Designing a minibinder against ribonuclease P protein

The starting design was a 63-residue minibinder that laid two helices against the ribonuclease P protein component of a Bdellovibrionales bacterium. All structures and binding outcomes here were computed, and none was measured.

Target: MAHGNQSSGSRRDESLGPQRRIKRRQDFLRIQQGGRKARSRHLLLAMALPREAEQAESRLGITVTRKIDKRAARRNTFKRRIREHYRRLRSRLQQPTDIVVIALAGATELGFEELGRELKGVLRKAKLL

Starting binder: MSEDEQEEFLLKLFMRIIREYGQQGDMSEAREYFKIGSHYLSDTPALLKEFEAAFDKVVEQNQ

Predicted complex (target, then binder):
Amino acid sequence: MAHGNQSSGSRRDESLGPQRRIKRRQDFLRIQQGGRKARSRHLLLAMALPREAEQAESRLGITVTRKIDKRAARRNTFKRRIREHYRRLRSRLQQPTDIVVIALAGATELGFEELGRELKGVLRKAKLL
Amino acid sequence: MSEDEQEEFLLKLFMRIIREYGQQGDMSEAREYFKIGSHYLSDTPALLKEFEAAFDKVVEQNQ
């Protein structure tokens, strides 16, 4: 390519591709066994340093169960909204961190802007912003 | 993750959290996380019973 990869525009760099999602059981186990936490009224973050010291980017997992909201559409909307806010914030994180966002009671009732404010707040509590 | 995998993750996470707060002597936070975890596990009696047993130990260790 004469000027590098054109398909690597800013929109793609902001998306949550496979390298930016926590998918492996052993990554979840590492977080559950020894990570840090921060809580707001509707969100709990469970966090750990990446397994690989050279991991360049933070990764995101999201947990919202039927106990929090039985409606799958509402749970999916919550996940999309968290991903959208996170995508906008991830370049500002102080260090690469594996983060699981856990919905607490009432989380799926928050509006888009309220959810974003709460996510920022809990990330600041965790000293990641 | 499947629903079952999510519940197991949450069980283990909340068990670790309440144990850590118990070790710090912060029973106010341990009880708050016990309430949160119990709500999550309320439809899964076997996991809830395991979580309750773990919390009972934390309470005993802080008396």
């Amino acid at each position: 390519m004469a000027h590098g990869n054109q398909s690597s525009g800013s929109r793609r760099d902001e998306s949550l591709g496979p390298q930016r999602r926590i998918k492996r059981r052993q990554d979840f186990l590492r977080i559950q066994q020894g990570g840090r936490k921060a809580r707001s009224r509707h969100l709990l973050l469970a966090m750990a340093l990446p397994r690989e010291a050279e991991q360049a980017e933070s990764r995101l997992g999201i947990t919202v169960t039927r106990k929090i909201d039985k409606r799958a559409a509402r749970r999916n909307t919550f996940k999309r909204r968290i991903r959208e806010h996170y995508r906008r914030l991830r370049s500002r994180l102080q260090q690469p961190t594996d983060i699981v966002v856990i919905a607490l009671a009432g989380a799926t009732e928050l509006g888009f802007e309220e959810l974003g404010r709460e996510l920022k707040g809990v990330l600041r509590k965790a000293k990641l912003l | 993750m499947s629903e079952d995998e999510q519940e197991e993750f949450l069980l283990k996470l909340f068990m670790r959290i309440i144990r850590e707060y118990g070790q710090q002597g912060d029973m106010s936070e341990a009880r708050e996380y016990f309430k949160i975890g119990s709500h999550y596990l309320s439809d899964t009696p076997a996991l809830l019973k395991e979580f309750e047993a773990a919390f009972d130990k934390v309470v005993e260790q802080n008396q």

The binder's first helix set Phe9, Leu10, Leu13 and Phe14 against a largely nonpolar patch formed by target Phe28, Leu44, Ala46, Val100 and Ile102, bordered by Gln32 and Thr63. Its second helix and the following loop met the positively charged target residues Arg39 and Lys67. Each trial made substitutions in the reference, meaning the best binder so far, and was compared with it.

1. The substitutions were Tyr21 to Glu, Ile36 to Trp, His39 to Phe and Tyr40 to Lys. The first three positions had touched target Lys37, Arg39 and Lys67, respectively, while Tyr40 lay against target Thr65, Ile68 and Ile102. In this variant, predicted recognition of the target was far poorer. Glu21 formed a salt bridge and Trp36 reached target Ile68 and Leu104, but Lys40 made little contact. A positive charge probably suited this greasy patch beside target Lys67 poorly, though any of the four could have contributed.

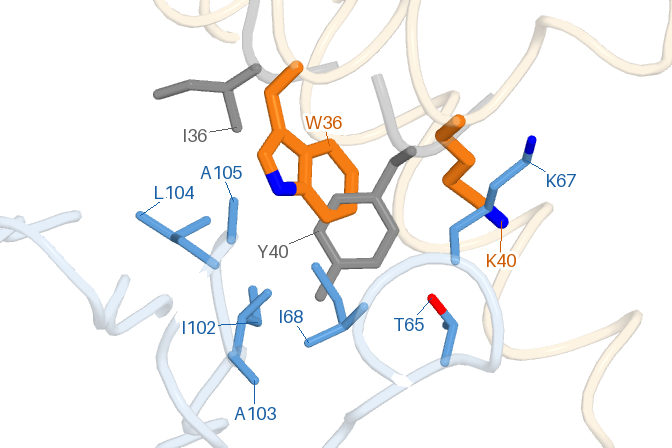
Tyr40 to Lys and Ile36 to Trp near target Thr65, Ile68 and Leu104, with old side chains gray, new ones orange and target residues blue. Throughout, dashed lines are the polar contacts of just the one model drawn; the discussion ignores those that don't recur across predictions.

2. Lys12 to Phe and Leu13 to Tyr changed two neighbors of target Gln32, of which Leu13 also touched target Ala46. With both applied, binding was predicted to be sharply reduced. Tyr13 kept those partners and Phe12 grazed one, but binder Arg16 lost two hydrogen bonds to the target backbone. The bulky rings may have disturbed the seating of the helix.

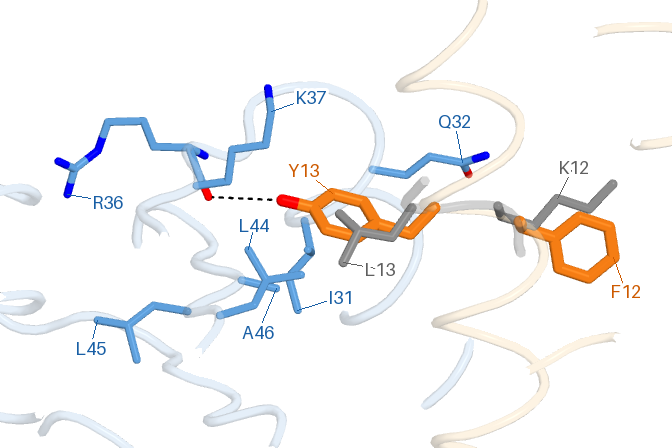
Leu13 to Tyr and Lys12 to Phe beside target Gln32 and Ala46.

3. Glu7 to Leu replaced a residue with no steady contact, and His39 to Tyr one that rested on target Lys67. The modelled mutant looked like an improvement and became the reference. Tyr39 touched target Ala105 as well as Lys67, Leu7 brushed target Thr65, and binder Gln6 and Tyr21 gained hydrogen bonds. Both substitutions plausibly added nonpolar contact at the rim, but their shares were not separated.

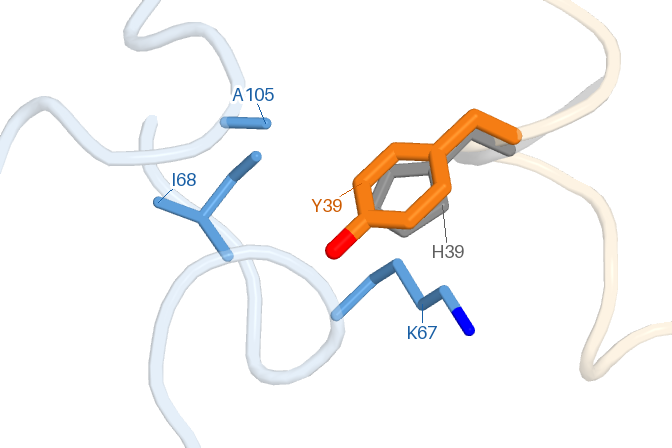
His39 to Tyr near target Lys67 and Ala105.

4. Next came Glu3 to Asn, Glu20 to Asn, Tyr40 to Ile and Asp43 to Glu. Glu3 had bonded to the backbone of target Arg66, Glu20 had no steady partner, Tyr40 covered the patch around target Ile68, and Asp43 paired with target Lys67. Predicted recognition was better, and all four were carried into the new reference. Asn3 kept the backbone bond, while the longer Glu43 kept the salt bridge and also lay along the lysine, which may have helped. Asn20 and Ile40 touched the target only lightly, so the contacts did not fully explain the gain.

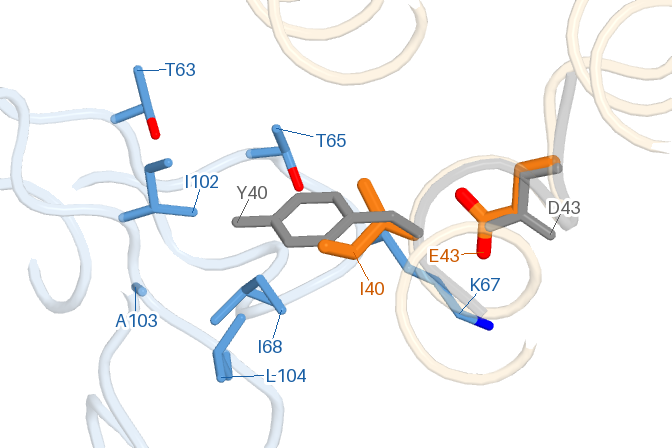
Tyr40 to Ile and Asp43 to Glu near target Thr65, Lys67 and Ile68.

5. Leu10, which sat on target Ile102, was changed to Tyr, and Asn20, which skimmed target Gly34 and Gly35, to Arg. With these applied, computed binding was reduced. Tyr10 added hydrogen bonds to target Thr63, while Arg20 stayed peripheral. The new bonds may not have repaid the cost of burying a larger, more polar group, or the arginine may have been unwelcome on a positively charged target.

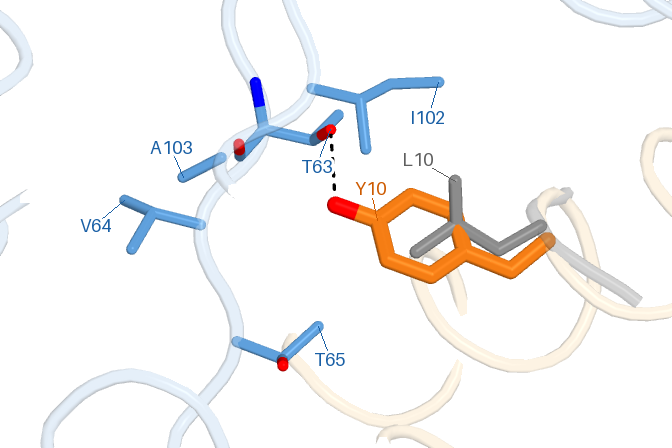
Leu10 to Tyr near target Thr63, Thr65 and Ile102.

6. Phe9 to Leu altered the residue nestled among target Phe28, Ile31, Gln32, Thr63 and Val100, and Glu43 to Lys altered the partner of target Lys67. In the prediction, this mutant was a large step backward. No reliable bound arrangement emerged. Leucine would fill less of the pocket, and lysine would turn attraction into repulsion, so either could have been responsible.

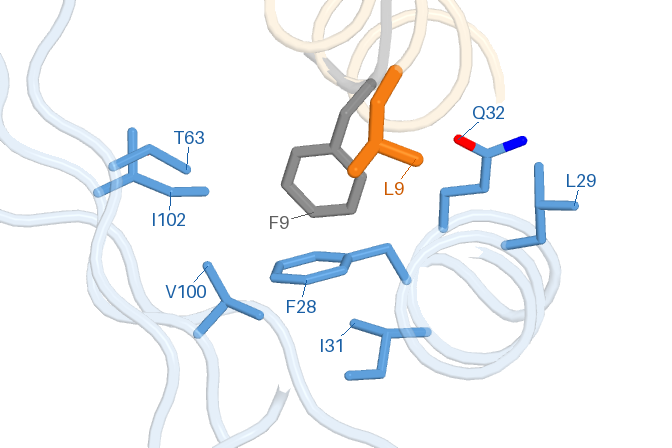
Phe9 to Leu, superposed on the reference, near target Phe28, Ile31 and Val100.

7. This trial combined Phe9 to Trp, Ile17 to Ala, Ser42 to Asp and Glu43 to His. Phe9 had filled its pocket, Ile17 had touched target Gly35 and Lys37, and the other two had engaged target Lys67. Predicted recognition was much poorer, and the binder could not be placed with confidence. Tryptophan may have overfilled the pocket while alanine gave up packing.

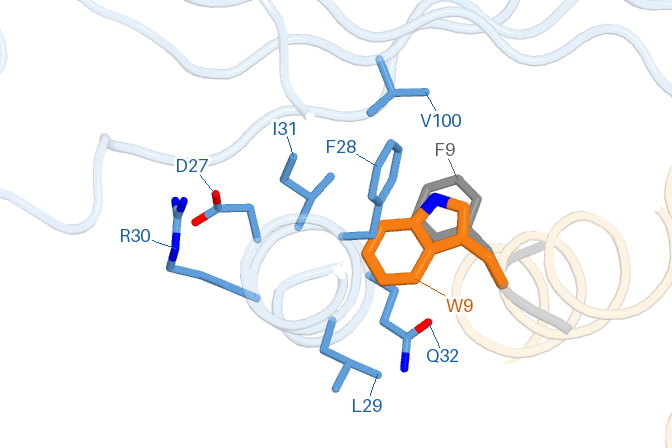
Phe9 to Trp, superposed on the reference, near target Phe28, Ile31 and Gln32.

8. Asn3 to His and Leu7 to Arg changed the residues touching target Arg66 and Thr65, respectively. With the pair applied, binding was expected to be roughly maintained, and the reference stayed. His3 still hydrogen-bonded to target Arg66, whereas Arg7 found no steady partner. Leu7's contact thus seemed dispensable, as did binder Glu43's salt bridge, which also lapsed.

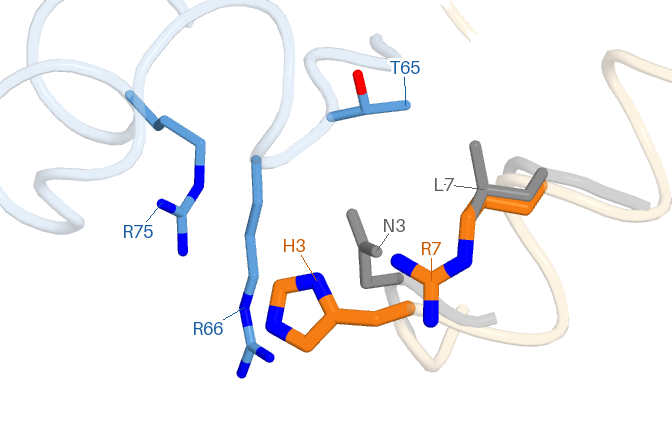
Asn3 to His and Leu7 to Arg near target Thr65 and Arg66.

9. Asn3 to Thr replaced the partner of the target's Arg66 backbone, and Ile40 to Phe a residue in loose contact around target Ile68. The modelled mutant looked like a wash and was not kept. Phe40 settled against target Thr65, Ile68 and Leu104, but Thr3 only grazed Arg66. Either the gain offset the loss, or both positions were tolerant.

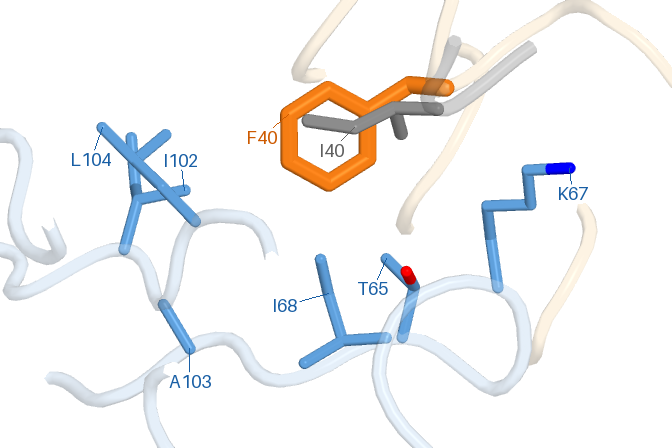
Ile40 to Phe near target Thr65, Ile68 and Leu104.

10. The substitutions were Phe9 to Met, Lys12 to His, Tyr21 to Asp and Tyr33 to Thr. Phe9 had occupied its pocket and Lys12 had touched target Gln32, while the tyrosines hydrogen-bonded to target Lys37 and Arg39, respectively. Predicted recognition was poorer. The binder shifted, taking Met9 to target Arg59, Leu60 and Asp98, and His12 to target Arg51. Removing three aromatic rings probably loosened its hold on the original position.

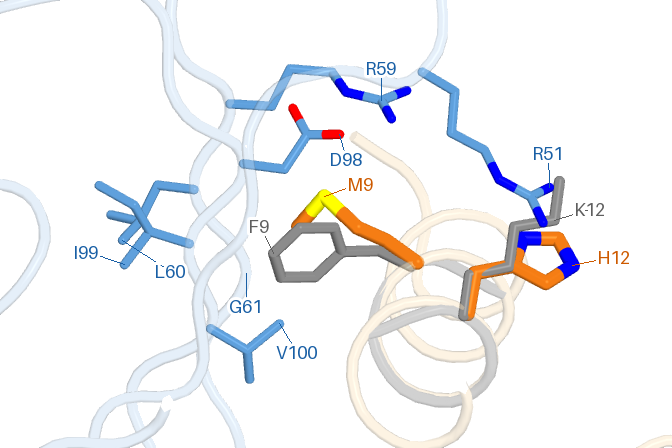
Phe9 to Met and Lys12 to His, with the binders superposed, near target Arg51, Arg59 and Asp98.

11. Tyr21 to Glu changed a residue that both lay along target Lys37 and hydrogen-bonded to it, and Gln23 to Arg one without steady contact. With both applied, predicted binding fell steeply. Glu21 hardly reached the lysine, and Arg23 only brushed target Gln32. Trial 1 had also fared badly with Glu21, despite a salt bridge, suggesting that opposite charge could not replace a ring against the lysine's hydrocarbon stem.

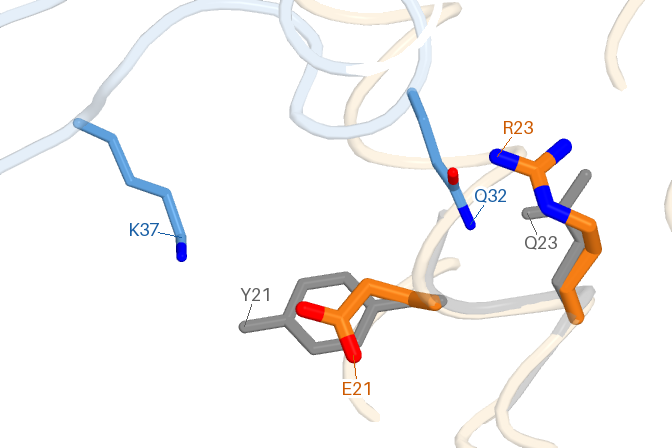
Tyr21 to Glu and Gln23 to Arg, with the binders superposed, near target Gln32 and Lys37.

12. Asn3 to Leu, Phe9 to Trp, Leu13 to Asn and Ser42 to Glu came together. The old residues had met target Arg66, the Phe28 pocket, Ala46 and Lys67, respectively. The mutant was predicted to be a major setback. Glu42 paired with target Lys67, but the binder docked differently, with Trp9 and Asn13 on target Met47. The original patch probably accommodated neither the larger ring nor the polar amide well.

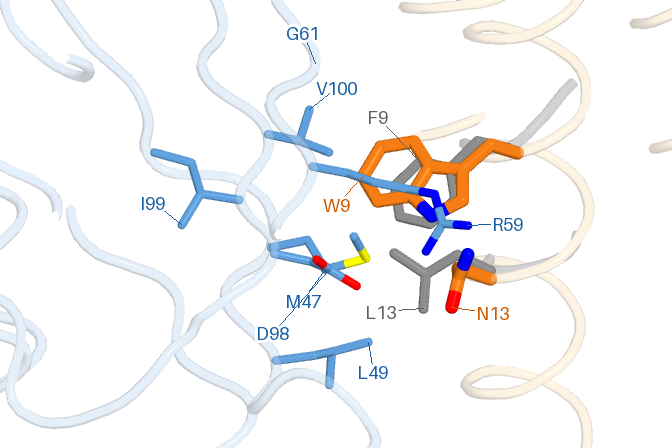
Phe9 to Trp and Leu13 to Asn, with the binders superposed, near target Met47, Arg59 and Val100.

13. The substitutions were Met1 to Leu, Asn3 to Trp, Arg16 to Ser and Tyr33 to Glu. The first three had contacted target Phe28, Arg66 and Gln33, respectively, and Tyr33 had spanned target Lys37, Arg39 and Leu44. Computed recognition was far poorer. Leu1 and Trp3 found packing, Ser16 bonded to target Lys37 and Glu33 paired with target Arg39, but binder Tyr21 lost its hold on Lys37. The new polar links apparently did not replace the tyrosines' broad coverage.

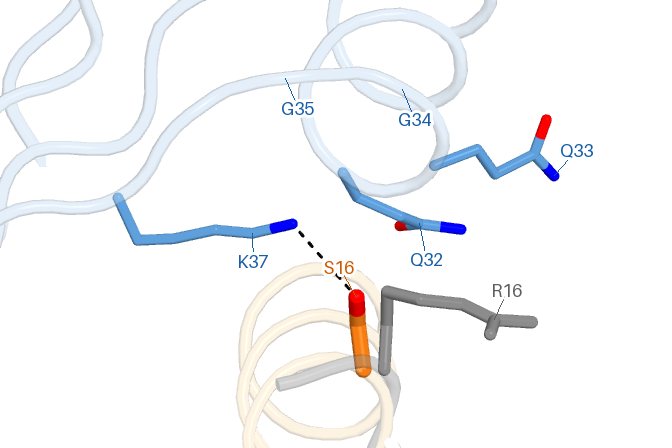
Arg16 to Ser near target Gln33, Gly35 and Lys37.

14. This trial joined Glu8 to Leu, Leu13 to Asp, Ile36 to Lys and Ile40 to Met. Glu8 had no steady partner, Leu13 lay on target Gln32 and Ala46, Ile36 on target Arg39, and Ile40 loosely near target Ile68. With these applied, predicted binding was greatly reduced, and the docking was uncertain. Likely liabilities were a carboxylate on the nonpolar patch and a lysine facing an arginine.

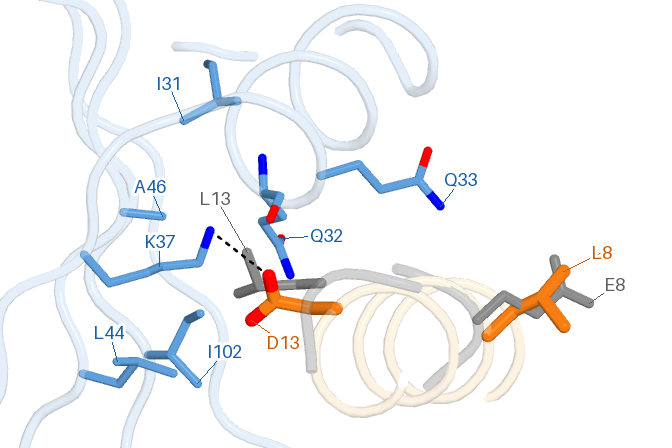
Leu13 to Asp and Glu8 to Leu, with target Gln32, Leu44 and Ala46.

15. Asn3 to Leu, Gln6 to Tyr, Tyr21 to Trp and Tyr33 to Asp replaced four hydrogen-bonding residues, whose target partners were Arg66, Val64, Lys37 and Arg39, respectively. The modelled mutant looked like a large step backward, with no dependable placement. Disturbing so many polar contacts together may have been too much, but no single culprit could be identified.

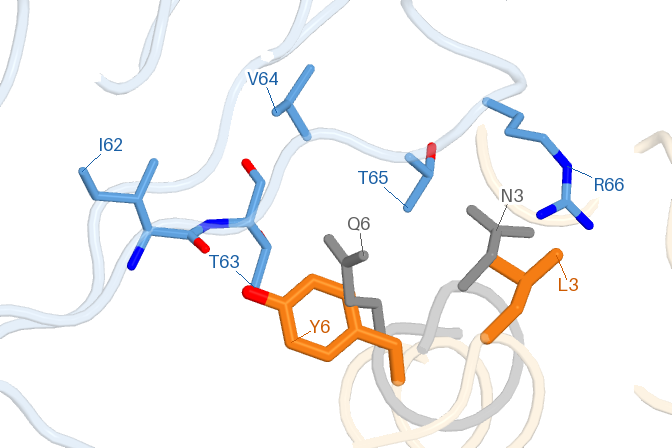
Gln6 to Tyr and Asn3 to Leu, superposed on the reference, near target Thr63, Val64 and Arg66.

16. The substitutions were Glu8 to Tyr, Phe9 to Tyr, Arg16 to Gln and Glu43 to Asp. Glu8 had lacked a partner, Phe9 had filled its pocket, and the others had bonded to target Gln33 and Lys67, respectively. Predicted recognition was poorer. Asp43 kept the salt bridge and Gln16 made slight contact, but Tyr9 left the pocket for target Arg25 and Leu29. Its hydroxyl probably favored a polar partner over burial.

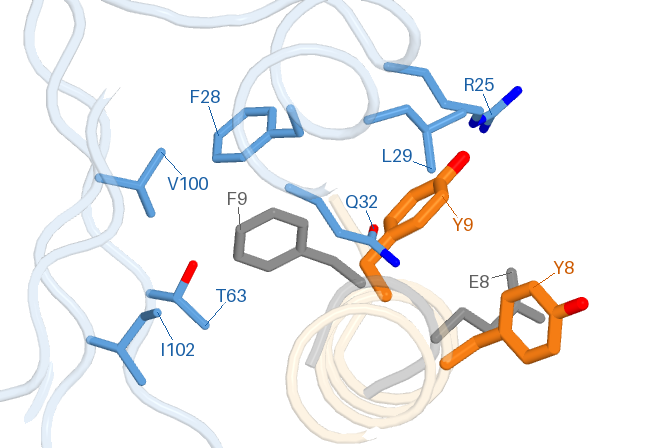
Phe9 to Tyr and Glu8 to Tyr near target Arg25, Phe28 and Leu29.

17. Met1 to Thr, Gln6 to Tyr, Ile17 to Gln and Tyr39 to Asp changed residues touching target Phe28, Thr63, Lys37 and Lys67, respectively. With all four applied, binding was expected to be much reduced. The binder took up another position, with Tyr6 and Gln17 bonded to the backbone at target Ile62 and Met47, while Thr1 and Asp39 contributed little. Lost nonpolar packing may have let it slide.

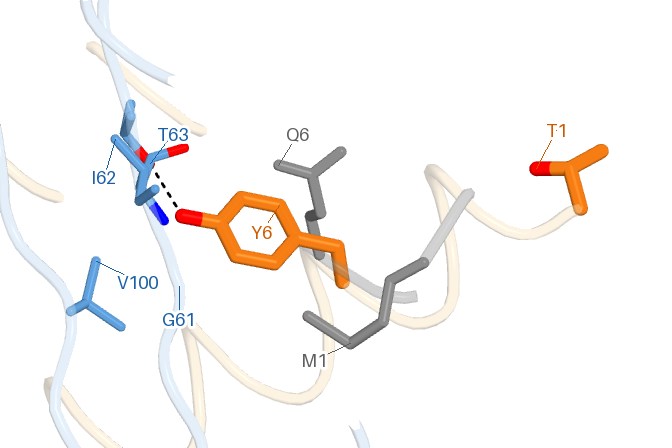
Gln6 to Tyr and Met1 to Thr, with the binders superposed, near target Gly61, Ile62 and Thr63.

18. Leu13 to Glu replaced the residue on target Gln32 and Ala46, and binder Glu32 to Asp shortened one that just reached target Arg39. The prediction marked this mutant as a severe setback, and no convincing complex formed. Since the second substitution was conservative and peripheral, burying a charge at position 13 was the likelier cause.

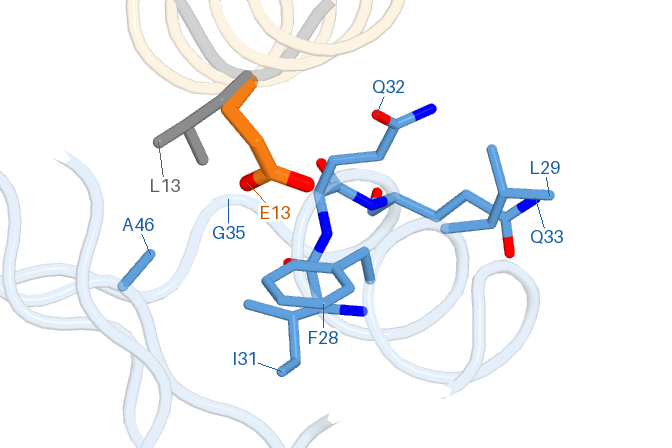
Leu13 to Glu, superposed on the reference, near target Ile31, Gln32 and Ala46.

19. The substitutions were Asn3 to Asp, Leu10 to Met, Asn20 to Lys and Tyr33 to Met. The old residues had touched target Arg66, Ile102, Gly34 and the surface around Arg39, respectively. Predicted recognition was far poorer. Asp3 gained a salt bridge and Lys20 had no steady partner. Met10 traded target Ile102 for Thr63 and Thr65, and Met33 retained only target Arg39. The flexible methionines probably fitted less snugly than the residues they replaced.

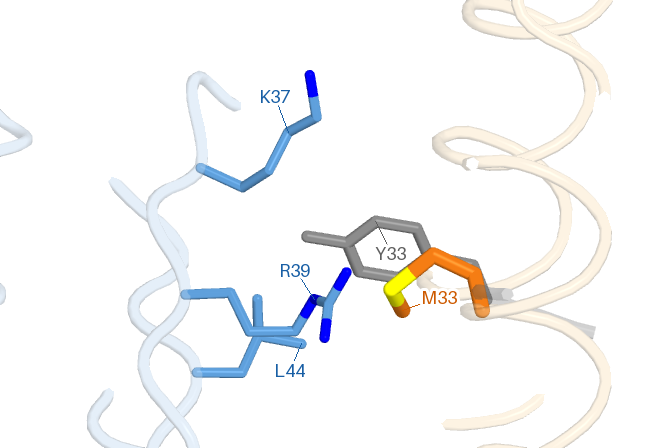
Tyr33 to Met near target Lys37, Arg39 and Leu44.

The best design overall came from trial 4. It carried Glu3 to Asn, Glu7 to Leu, Glu20 to Asn, His39 to Tyr, Tyr40 to Ile and Asp43 to Glu. Its interface was modelled with confidence, and its predicted binding was far better than the starting design's.

Final binder: MSNDEQLEFLLKLFMRIIRNYGQQGDMSEAREYFKIGSYILSETPALLKEFEAAFDKVVEQNQ

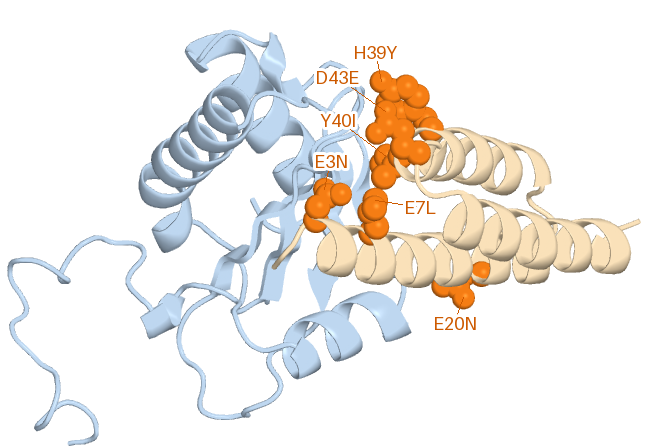
The whole final complex, with the target pale blue, the binder pale orange and side chains that differ from the start as orange spheres.

Because substitutions always came in groups, the lessons for single positions remained inferences. The predictions favored a closely fitted nonpolar core on the first helix: Phe9 in the pocket by target Phe28 and Val100, Leu10 on target Ile102, and Leu13 on target Ala46, flanked by binder Phe14 and Ile17. Every variant that altered position 9, 10, 13 or 17 fared worse.

Around that core, they favored tyrosines at binder positions 21, 33 and 39, packed against target Lys37, Arg39 and Lys67, together with Gln6 and Arg16 bonding to the target backbone. Acidic Glu29 and Glu43 complemented target Arg39 and Lys67. Position 40 accepted Ile or Phe, and positions 3 and 7 allowed some variety. The predictions argued against resizing the core residues, putting polar or charged groups at position 13, adding positive charge opposite target Arg39 or Lys67, and trading a well-packed tyrosine for a salt bridge.